Substitutions in an antibody Fv designed against a VRR-NUC domain-containing protein

Target, a VRR-NUC domain-containing protein from unclassified Caudoviricetes: MTPEGKVKKFIDKYMAEHFPEAWKYNPPGGAFGKAGVPDKFFLYKGVLIAIEAKAEDGKPTKLQLRNLQQLKEQGAIAAIVKGENLERMDQIRKAVKELLVKRGVETW

Starting heavy (HC) and light (LC) variable domains, each numbered sequentially: VH: QVQLQQSGPELVKPGVSVKISCKASGYTFTEYMMYWVKQRPGQGLEWIGWIRTRYGRTKYNEKFKGKATLTADTSSSTASMQLSSLTSEDSAVYFCARFDYFALEYWGQGTSVTVSS VL: DIVLTQSPASLAVSLGQRATISCRASESVDDVLESYMNWYQQKPGQPPKLLIYRTSYLDSGIPARFSGSGSRTDFTLTINPVEADDVATYYCQQSDSSPRTFGSGTKLEIK

Here is the predicted structure of the unmutated complex.
């Protein structure tokens, strides 16, 4: 398993633990979709979560950053997760809770 | 009202182990990870590791693997660090600190460990 | 490891003047979405106290005369105006990468 693949599995485990009801979509790479889209999407109670996974020493491309920024501008929780960064996943979870509370949706 | 109360100073001989406790109050202990930080006199701060208090998952600075062991007891809201095989290099003040998603917002008062030959 | 080099190592500033403390990271510690640079104040015999998180956000209860700026590898803590209570050592800290690291420290004194 590649270093980035390990990070993707780490994200899946975290999201399955904390957001088991979330709708999940992993866009195909390469020629099958929009270039530079995030590796993982989760939809939880109307909140779109978009995550770009990177190995510890990896960098997102300019196109990946543009897509993440556009998603954030449209109200998604967009994030880059480098390595098995548990603090970053906790930040994402907190951001989801804050947005749900703002919208009057019951949370944990 | 968030408070991290650390155990008292330790004066010990080389080769023994010591356990430092950090009792949390004023918040839900299992919702935050706890960092541990070392500070030797006249020197800066070194990250030892963190513990995710809910499940006991840990991450260590490689420099402290085998030296420090982090644990958490959710029933008493207490995080602990054991330092093993003490040498003079381990003489320092050790802090616990709650990680608030971006930064270390709340710190314990520090525990002085002195290893005398 | 991301090394955080602070400059100067010590700084003497007159009351009422501006103090500027720099923190340079050996690798980028932010991205366009998030910032992972924090600043702490430490007085002798006390634990560090959070001043600034995420480069420029003032922690609750910290006076507005403290401010932070920067991006990528170059970050600055500014104290303006300096008051007597600001005599302390100041540390930058990054939580972008493992291991989490602190800067070398800058000691502020009053002239």
């Amino acid at each position: 398993m590649t270093p980035e693949g390990k990070v993707k599995k780490f994200i899946d485990k975290y999201m399955a633990e904390h957001f088991p009801e979330a709708w999940k979509y992993n866009p195909p790479g390469g020629a099958f979709g929009k270039a530079g889209v995030p590796d993982k999407f989760f939809l939880y109670k109307g909140v779109l979560i978009a995550i770009e996974a990177k190995a510890e020493d990896g960098k997102p491309t300019k196109l990946q950053l543009r897509n993440l920024q556009q998603l954030k501008e449209q109200g998604a929780i967009a994030a880059i997760v480098k390595g098995e960064n548990l603090e970053r996943m906790d930040q994402i979870r907190k951001a989801v809770k804050e947005l749900l509370v703002k919208r009057g949706v019951e949370t944990w | 009202q968030v408070q991290l109360q650390q155990s008292g100073p330790e004066l010990v001989k080389p080769g023994v182990s010591v356990k430092i406790s950090c009792k949390a109050s004023g918040y839900t202990f299992t919702e935050y990870m706890m960092y541990w930080v070392k500070q030797r006199p006249g020197q800066g701060l070194e990250w030892i590791g963190w513990i995710r208090t809910r499940y006991g998952r840990t991450k260590y600075n490689e420099k402290f693997k085998g030296k420090a062991t982090l644990t958490a007891d959710t029933s008493s809201s207490t995080a602990s660090m054991q330092l093993s095989s003490l040498t003079s290099e381990d003489s320092a003040v050790y802090f616990c600190a709650r990680f608030d998603y971006f930064a270390l917002e709340y710190w314990g008062q520090g525990t002085s460990v002195t290893v005398s030959s | 490891d991301i090394v955080l080099t602070q400059s100067p190592a010590s700084l003497a500033v007159s009351l009422g003047q501006r103090a500027t403390i720099s923190c340079r990271a050996s690798e980028s510690v932010d991205d366009v979405l998030e910032s992972y640079m924090n600043w702490y104040q430490q007085k002798p015999g006390q634990p560090p106290k959070l001043l600034i998180y995420r480069t420029s956000y003032l922690d609750s209860g910290i006076p507005a005369r403290f401010s932070g700026s920067g991006s990528r590898t170059d970050f600055t803590l500014t104290i303006n105006p300096v008051e007597a209570d600001d005599v302390a050592t100041y540390y930058c800290q990054q939580s972008d990468s493992s291991p989490r690291t602190f800067g070398s420290g800058t000691k502020l004194e009053i002239k």

All structures and outcomes below were computational predictions, not laboratory measurements.

The first mutant carried HC Y101Q. This CDR-H3 tyrosine lay against target Asp90, Gln91 and Lys94, with a backbone hydrogen bond to Gln91. With this substitution, the predicted association deteriorated sharply. No reliable pose emerged, leaving the cause unclear, and the starting design remained the baseline.

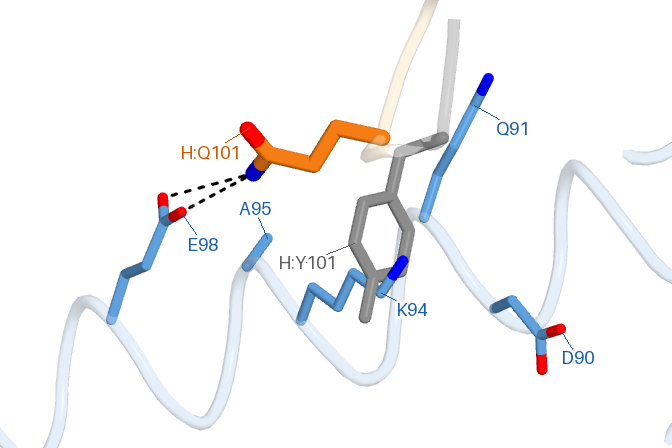
HC Y101Q near target Asp90, Gln91 and Lys94, with the old side chain gray, the new one orange and target residues blue. In every panel, a dashed line is a polar contact in that particular model; the text follows the consensus of the predictions, so the two can differ.

LC D30T replaced a CDR-L1 aspartate that had no stable target contact. Its effect on predicted binding was strongly favorable, and the mutant became the baseline. Thr30 made no stable contact either, but LC Val32 shifted from target Leu65 onto Ala78 and Ala79, and LC Leu33 reached target Gln91. The substitution may have acted indirectly, seating the loop's hydrophobic residues against a nonpolar strand.

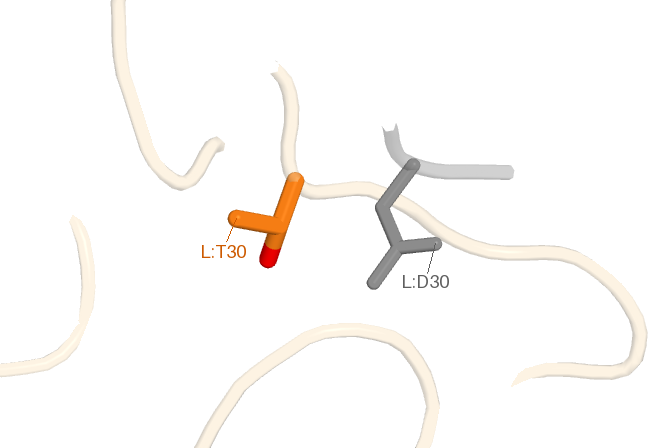
LC D30T, with no target residue close enough to be drawn.

HC R52Y was combined with LC Y36F/S97V. HC Arg52 touched target Leu86 and paired with Asp90, LC Tyr36 hydrogen-bonded to target Arg88, and LC Ser97 had no regular partner. After these substitutions, the Fv was predicted to bind far more loosely. It could not be placed reliably, and no single substitution could be blamed.

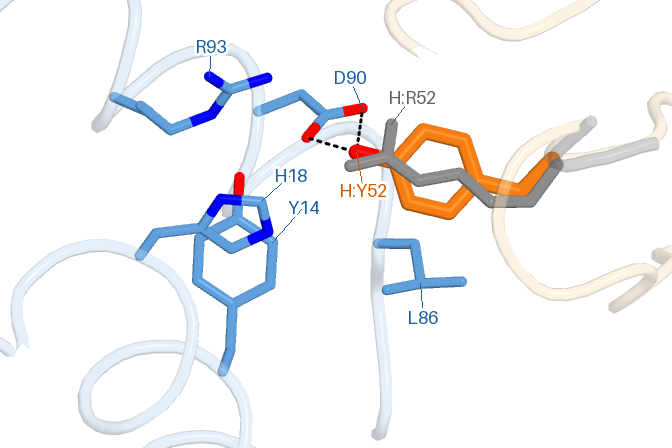
HC R52Y near target Leu86, Asp90 and Arg93.

Next came HC F99W with LC D31H/S95I. HC Phe99 and LC Ser95 only grazed the target, whereas LC Asp31 formed a salt bridge with target Arg88. The modelled association weakened greatly. HC Trp99 met target Glu87, Asp90 and Gln91, and LC His31 met target Ile80, but Asp31's salt bridge was gone, as was that between HC Glu31 and target Arg93. Added bulk may have compensated poorly for lost charge pairing.

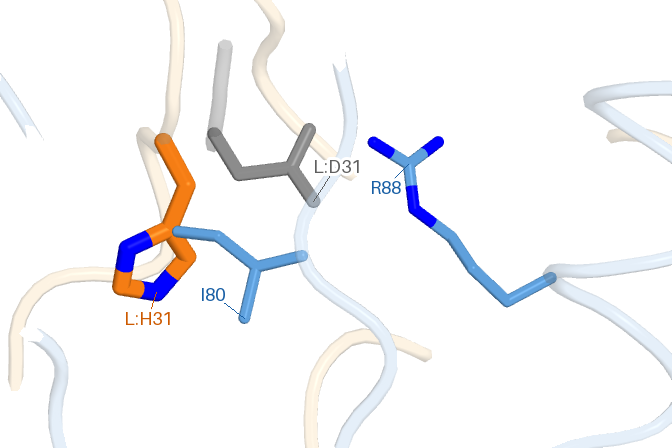
LC D31H near target Ile80 and Arg88.

HC E31D with LC V32R/R100N altered HC Glu31, paired with target Arg93; LC Val32, nestled among target Leu68, Lys72, Ala78 and Ala79; and LC Arg100, paired with target Glu87. The computed effect on binding was severely detrimental, and no dependable pose resulted. An arginine in a largely nonpolar pocket beside a lysine was a plausible, unisolated cause.

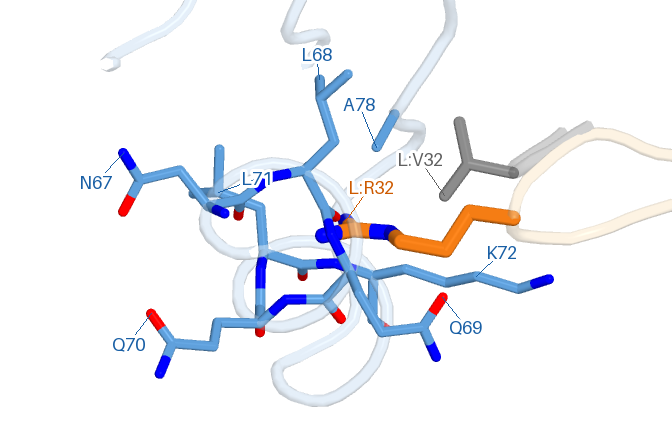
LC V32R, superposed on the baseline pose, near target Leu68, Lys72 and Ala78.

HC F99R/Y101D with LC Y36E replaced aromatic residues with charged ones. HC Phe99 brushed target Glu87 and Gln91, HC Tyr101 rested on target Asp90 and Lys94, and LC Tyr36 on target Arg88 and Gln91. Afterward, the Fv was expected to bind much more loosely. Its position was unresolved; burying several new charges may have been costly.

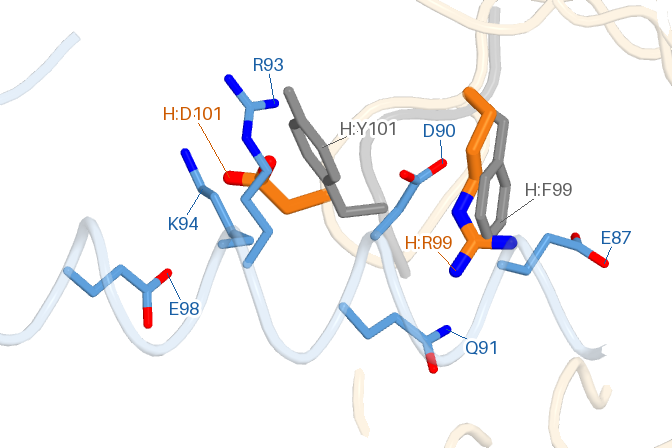
HC F99R/Y101D, superposed on the baseline pose, near target Glu87, Asp90, Gln91 and Lys94.

HC Y55S/Y101E was paired with LC S95Y. HC Tyr55 hydrogen-bonded to target Glu17, HC Tyr101 covered target Asp90 and Lys94, and LC Ser95 skimmed target Arg88 and Gln91. With this set, the predicted association worsened markedly. HC Glu101 gained a salt bridge to target Lys94 and LC Tyr95 leaned on target Gln91, but HC Ser55 lost contact and HC Glu31 released target Arg93. Glu101 also touched the like-charged Asp90, possibly offsetting its gain.

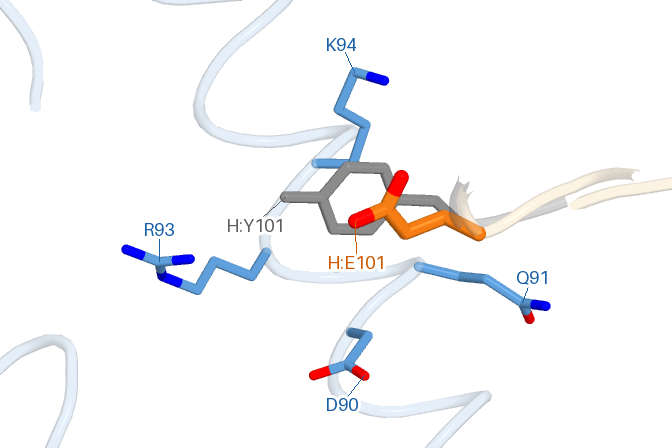
HC Y101E near target Asp90, Gln91 and Lys94.

HC E31W/W50R/F102T removed the glutamate paired with target Arg93, the tryptophan covering Leu86 and Glu87, and the phenylalanine against Gln91 and Lys94. The effect on modelled binding was highly unfavorable. No credible pose was found, perhaps because a charge pair and broad aromatic surfaces were lost together.

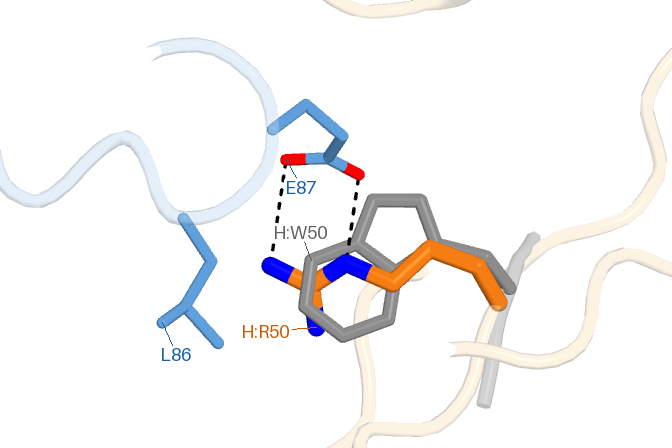
HC W50R near target Leu86 and Glu87.

HC Y101E was then joined to LC Y36E/D96N. HC Tyr101 contacted target Asp90 and Lys94, while LC Tyr36 and Asp96 both held target Arg88, the aspartate through a salt bridge. After these substitutions, far looser binding was predicted, without a trustworthy pose. A glutamate at LC position 36 apparently could not replace the lost ring and aspartate, although HC Glu101 may also have contributed.

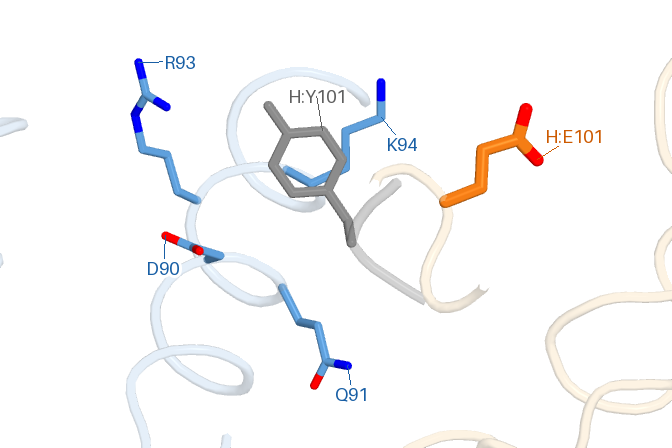
HC Y101E, superposed on the baseline pose, near target Asp90, Gln91 and Lys94.

HC Y101G with LC Y36F/R100T removed the HC tyrosine over target Asp90 and Lys94, the hydroxyl of the LC tyrosine bonded to target Arg88, and the LC arginine paired with target Glu87. The predicted association improved, and all three substitutions entered the baseline. HC Gly101 made only slight contact and LC Thr100 none that persisted, while LC Phe36 still lay on target Arg88 and Gln91. HC Lys59 now paired with target Glu87, HC Asp100 met Lys94, and HC Arg52 hydrogen-bonded to His18. Glycine may have let CDR-H3 settle in a way that larger polar replacements did not, although its role was not isolated.

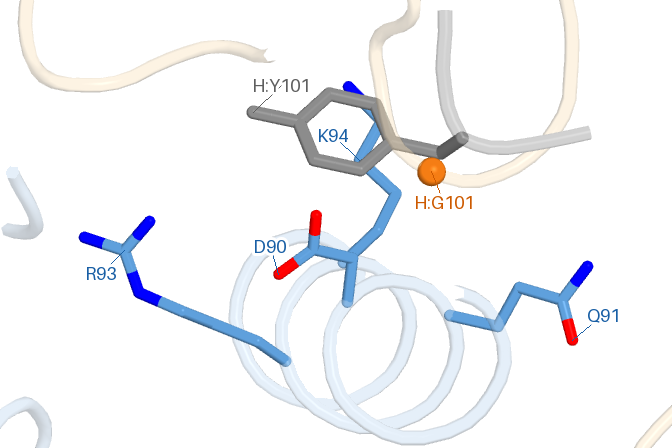
HC Y101G near target Asp90, Gln91 and Lys94.

In HC M33I/R52Y/G56D, the original Met33 touched target Leu86, Arg52 engaged target His18, Leu86 and Asp90, and Gly56 had no steady partner. The computed effect on binding was neutral, so the baseline stood. HC Ile33 met target Glu87, and HC Tyr52 kept Leu86 and hydrogen-bonded to Asp90. New contacts with target Tyr14 and Glu17 may have balanced those lost at Arg93 and Lys94.

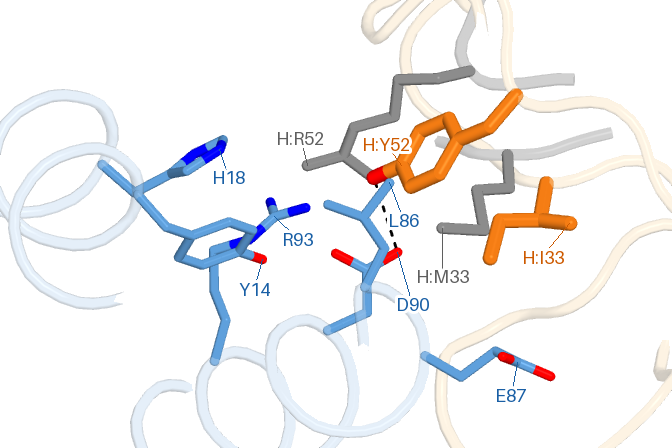
HC M33I/R52Y near target Leu86, Glu87 and Asp90.

HC M33I was also tested alone, replacing the methionine against target Leu86. After this substitution, the Fv was predicted to bind more loosely. Ile33 still touched Leu86, but HC Asp100 lost its contact with target Lys94. The branched side chain may have fitted less well than flexible methionine, a cost perhaps masked in the preceding mutant.

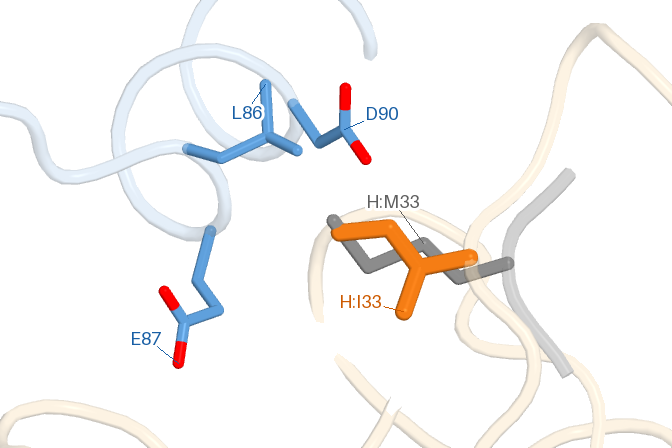
HC M33I near target Leu86, Glu87 and Asp90.

HC G56D was combined with LC E34G/S95T. Neither HC Gly56 nor LC Glu34 contacted the target consistently, and the LC Ser95 backbone hydrogen-bonded to target Gln91. With these substitutions, the modelled association strengthened, and the mutant became the baseline. LC Thr95 kept that bond and the other new residues stayed clear of the target, while HC Tyr55 gained target His18 and Leu86. Other contacts were lost, so the gain, possibly from loop adjustment, had no clear explanation.

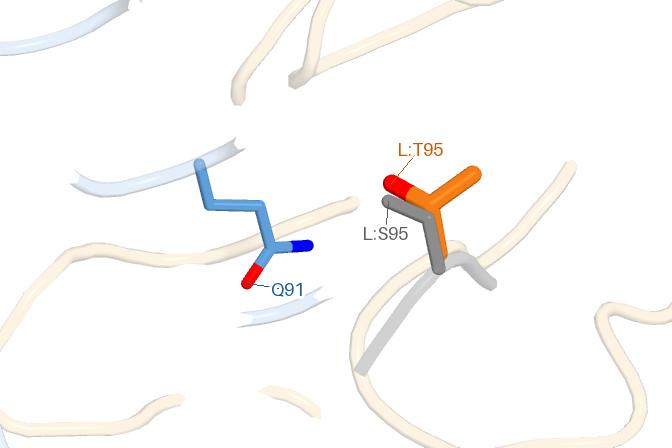
LC S95T near target Gln91.

HC Y32K/R52S/D100W replaced a tyrosine grazing target Lys97, the arginine on Leu86 and Asp90, and an aspartate paired with Lys94. The effect on predicted binding was about neutral, and the baseline was retained. HC Lys32 and Ser52 had no stable contacts, but HC Trp100 lay across target Lys94, Lys97 and Trp108, and HC Glu105 took over the Lys94 salt bridge. These gains probably offset the losses.

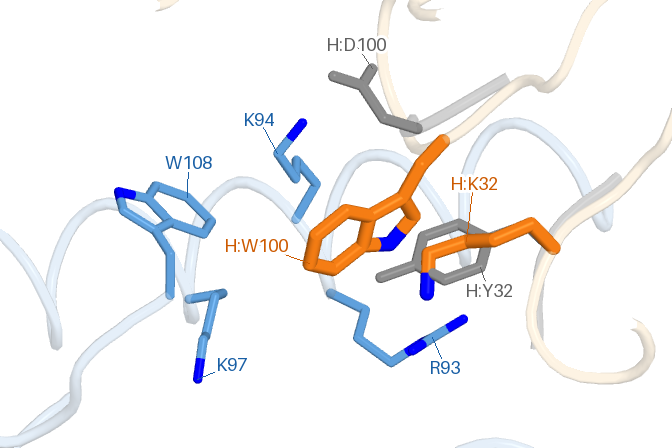
HC Y32K/D100W near target Lys94, Lys97 and Trp108.

In HC E31D/R52Y/R57K, the original Glu31 paired with target Arg93, and both arginines touched target Leu86, with Arg52 bridging to Asp90 but lying near the like-charged Arg93. Afterward, the Fv was expected to bind as before, and the baseline was unchanged. HC Asp31 traded the salt bridge for a backbone hydrogen bond, HC Lys57 kept target Leu86, and HC Tyr52 hydrogen-bonded to target Asp90 and Arg93. Relieved repulsion may have balanced the lost salt bridges.

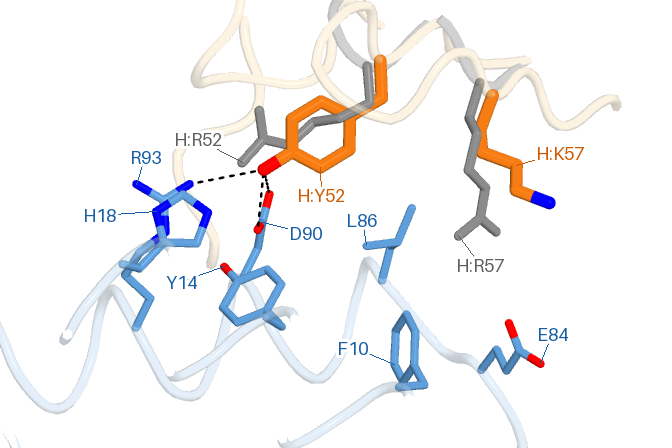
HC R52Y/R57K near target Leu86, Asp90 and Arg93.

LC F36T replaced the ring resting on target Gln91. With this substitution, the predicted association deteriorated sharply. Thr36 scarcely reached Gln91, LC Leu33 lost target Gln91 and Ile92, and HC Phe102 lost target Glu98. The ring probably supported neighboring contacts as well as making its own.

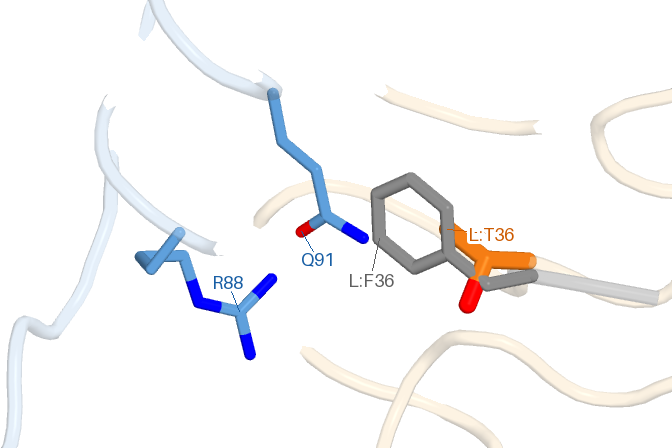
LC F36T near target Arg88 and Gln91.

The best design overall carried HC G56D/Y101G and LC D30T/E34G/Y36F/S95T/R100T, and was predicted to bind far better than the starting Fv, in a well-defined pose.

Final sequence: VH: QVQLQQSGPELVKPGVSVKISCKASGYTFTEYMMYWVKQRPGQGLEWIGWIRTRYDRTKYNEKFKGKATLTADTSSSTASMQLSSLTSEDSAVYFCARFDGFALEYWGQGTSVTVSS VL: DIVLTQSPASLAVSLGQRATISCRASESVTDVLGSFMNWYQQKPGQPPKLLIYRTSYLDSGIPARFSGSGSRTDFTLTINPVEADDVATYYCQQTDSSPTTFGSGTKLEIK

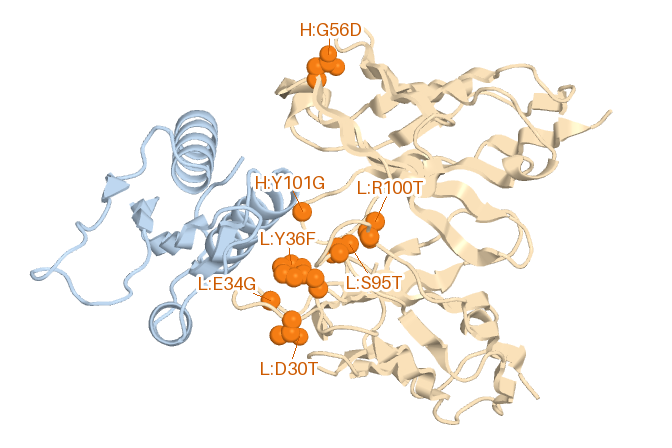
The final complex, with the target pale blue, the Fv pale orange and side chains differing from the start as orange spheres.

The predictions favored a binder that covered the target helix from Leu86 to Glu98 and the adjacent Ala78–Ile80 strand. Hydrophobic LC Val32 and Leu33 occupied the strand, aromatic LC Phe36 and HC Phe102 met Gln91, and HC Met33 and Trp50 covered Leu86 and Glu87. Complementary charges surrounded this core: LC Asp31 and Asp96 faced target Arg88, HC Glu31 faced Arg93, HC Asp100 faced Lys94, HC Lys59 faced Glu87, and LC Arg54 faced Glu98. HC Arg54 and Tyr55 held target Glu17 at the edge.

Single substitutions favored threonine over aspartate at LC 30, methionine over isoleucine at HC 33, and a ring over threonine at LC 36. Combined substitutions suggested, less firmly, that glycine suited HC 101 and that HC 52 and 100 could accept aromatic residues. The predictions argued against glutamine at HC 101 and, in combinations only, against acids there or at LC 36, arginine at LC 32 or HC 50, and removal of the aspartates facing target Arg88.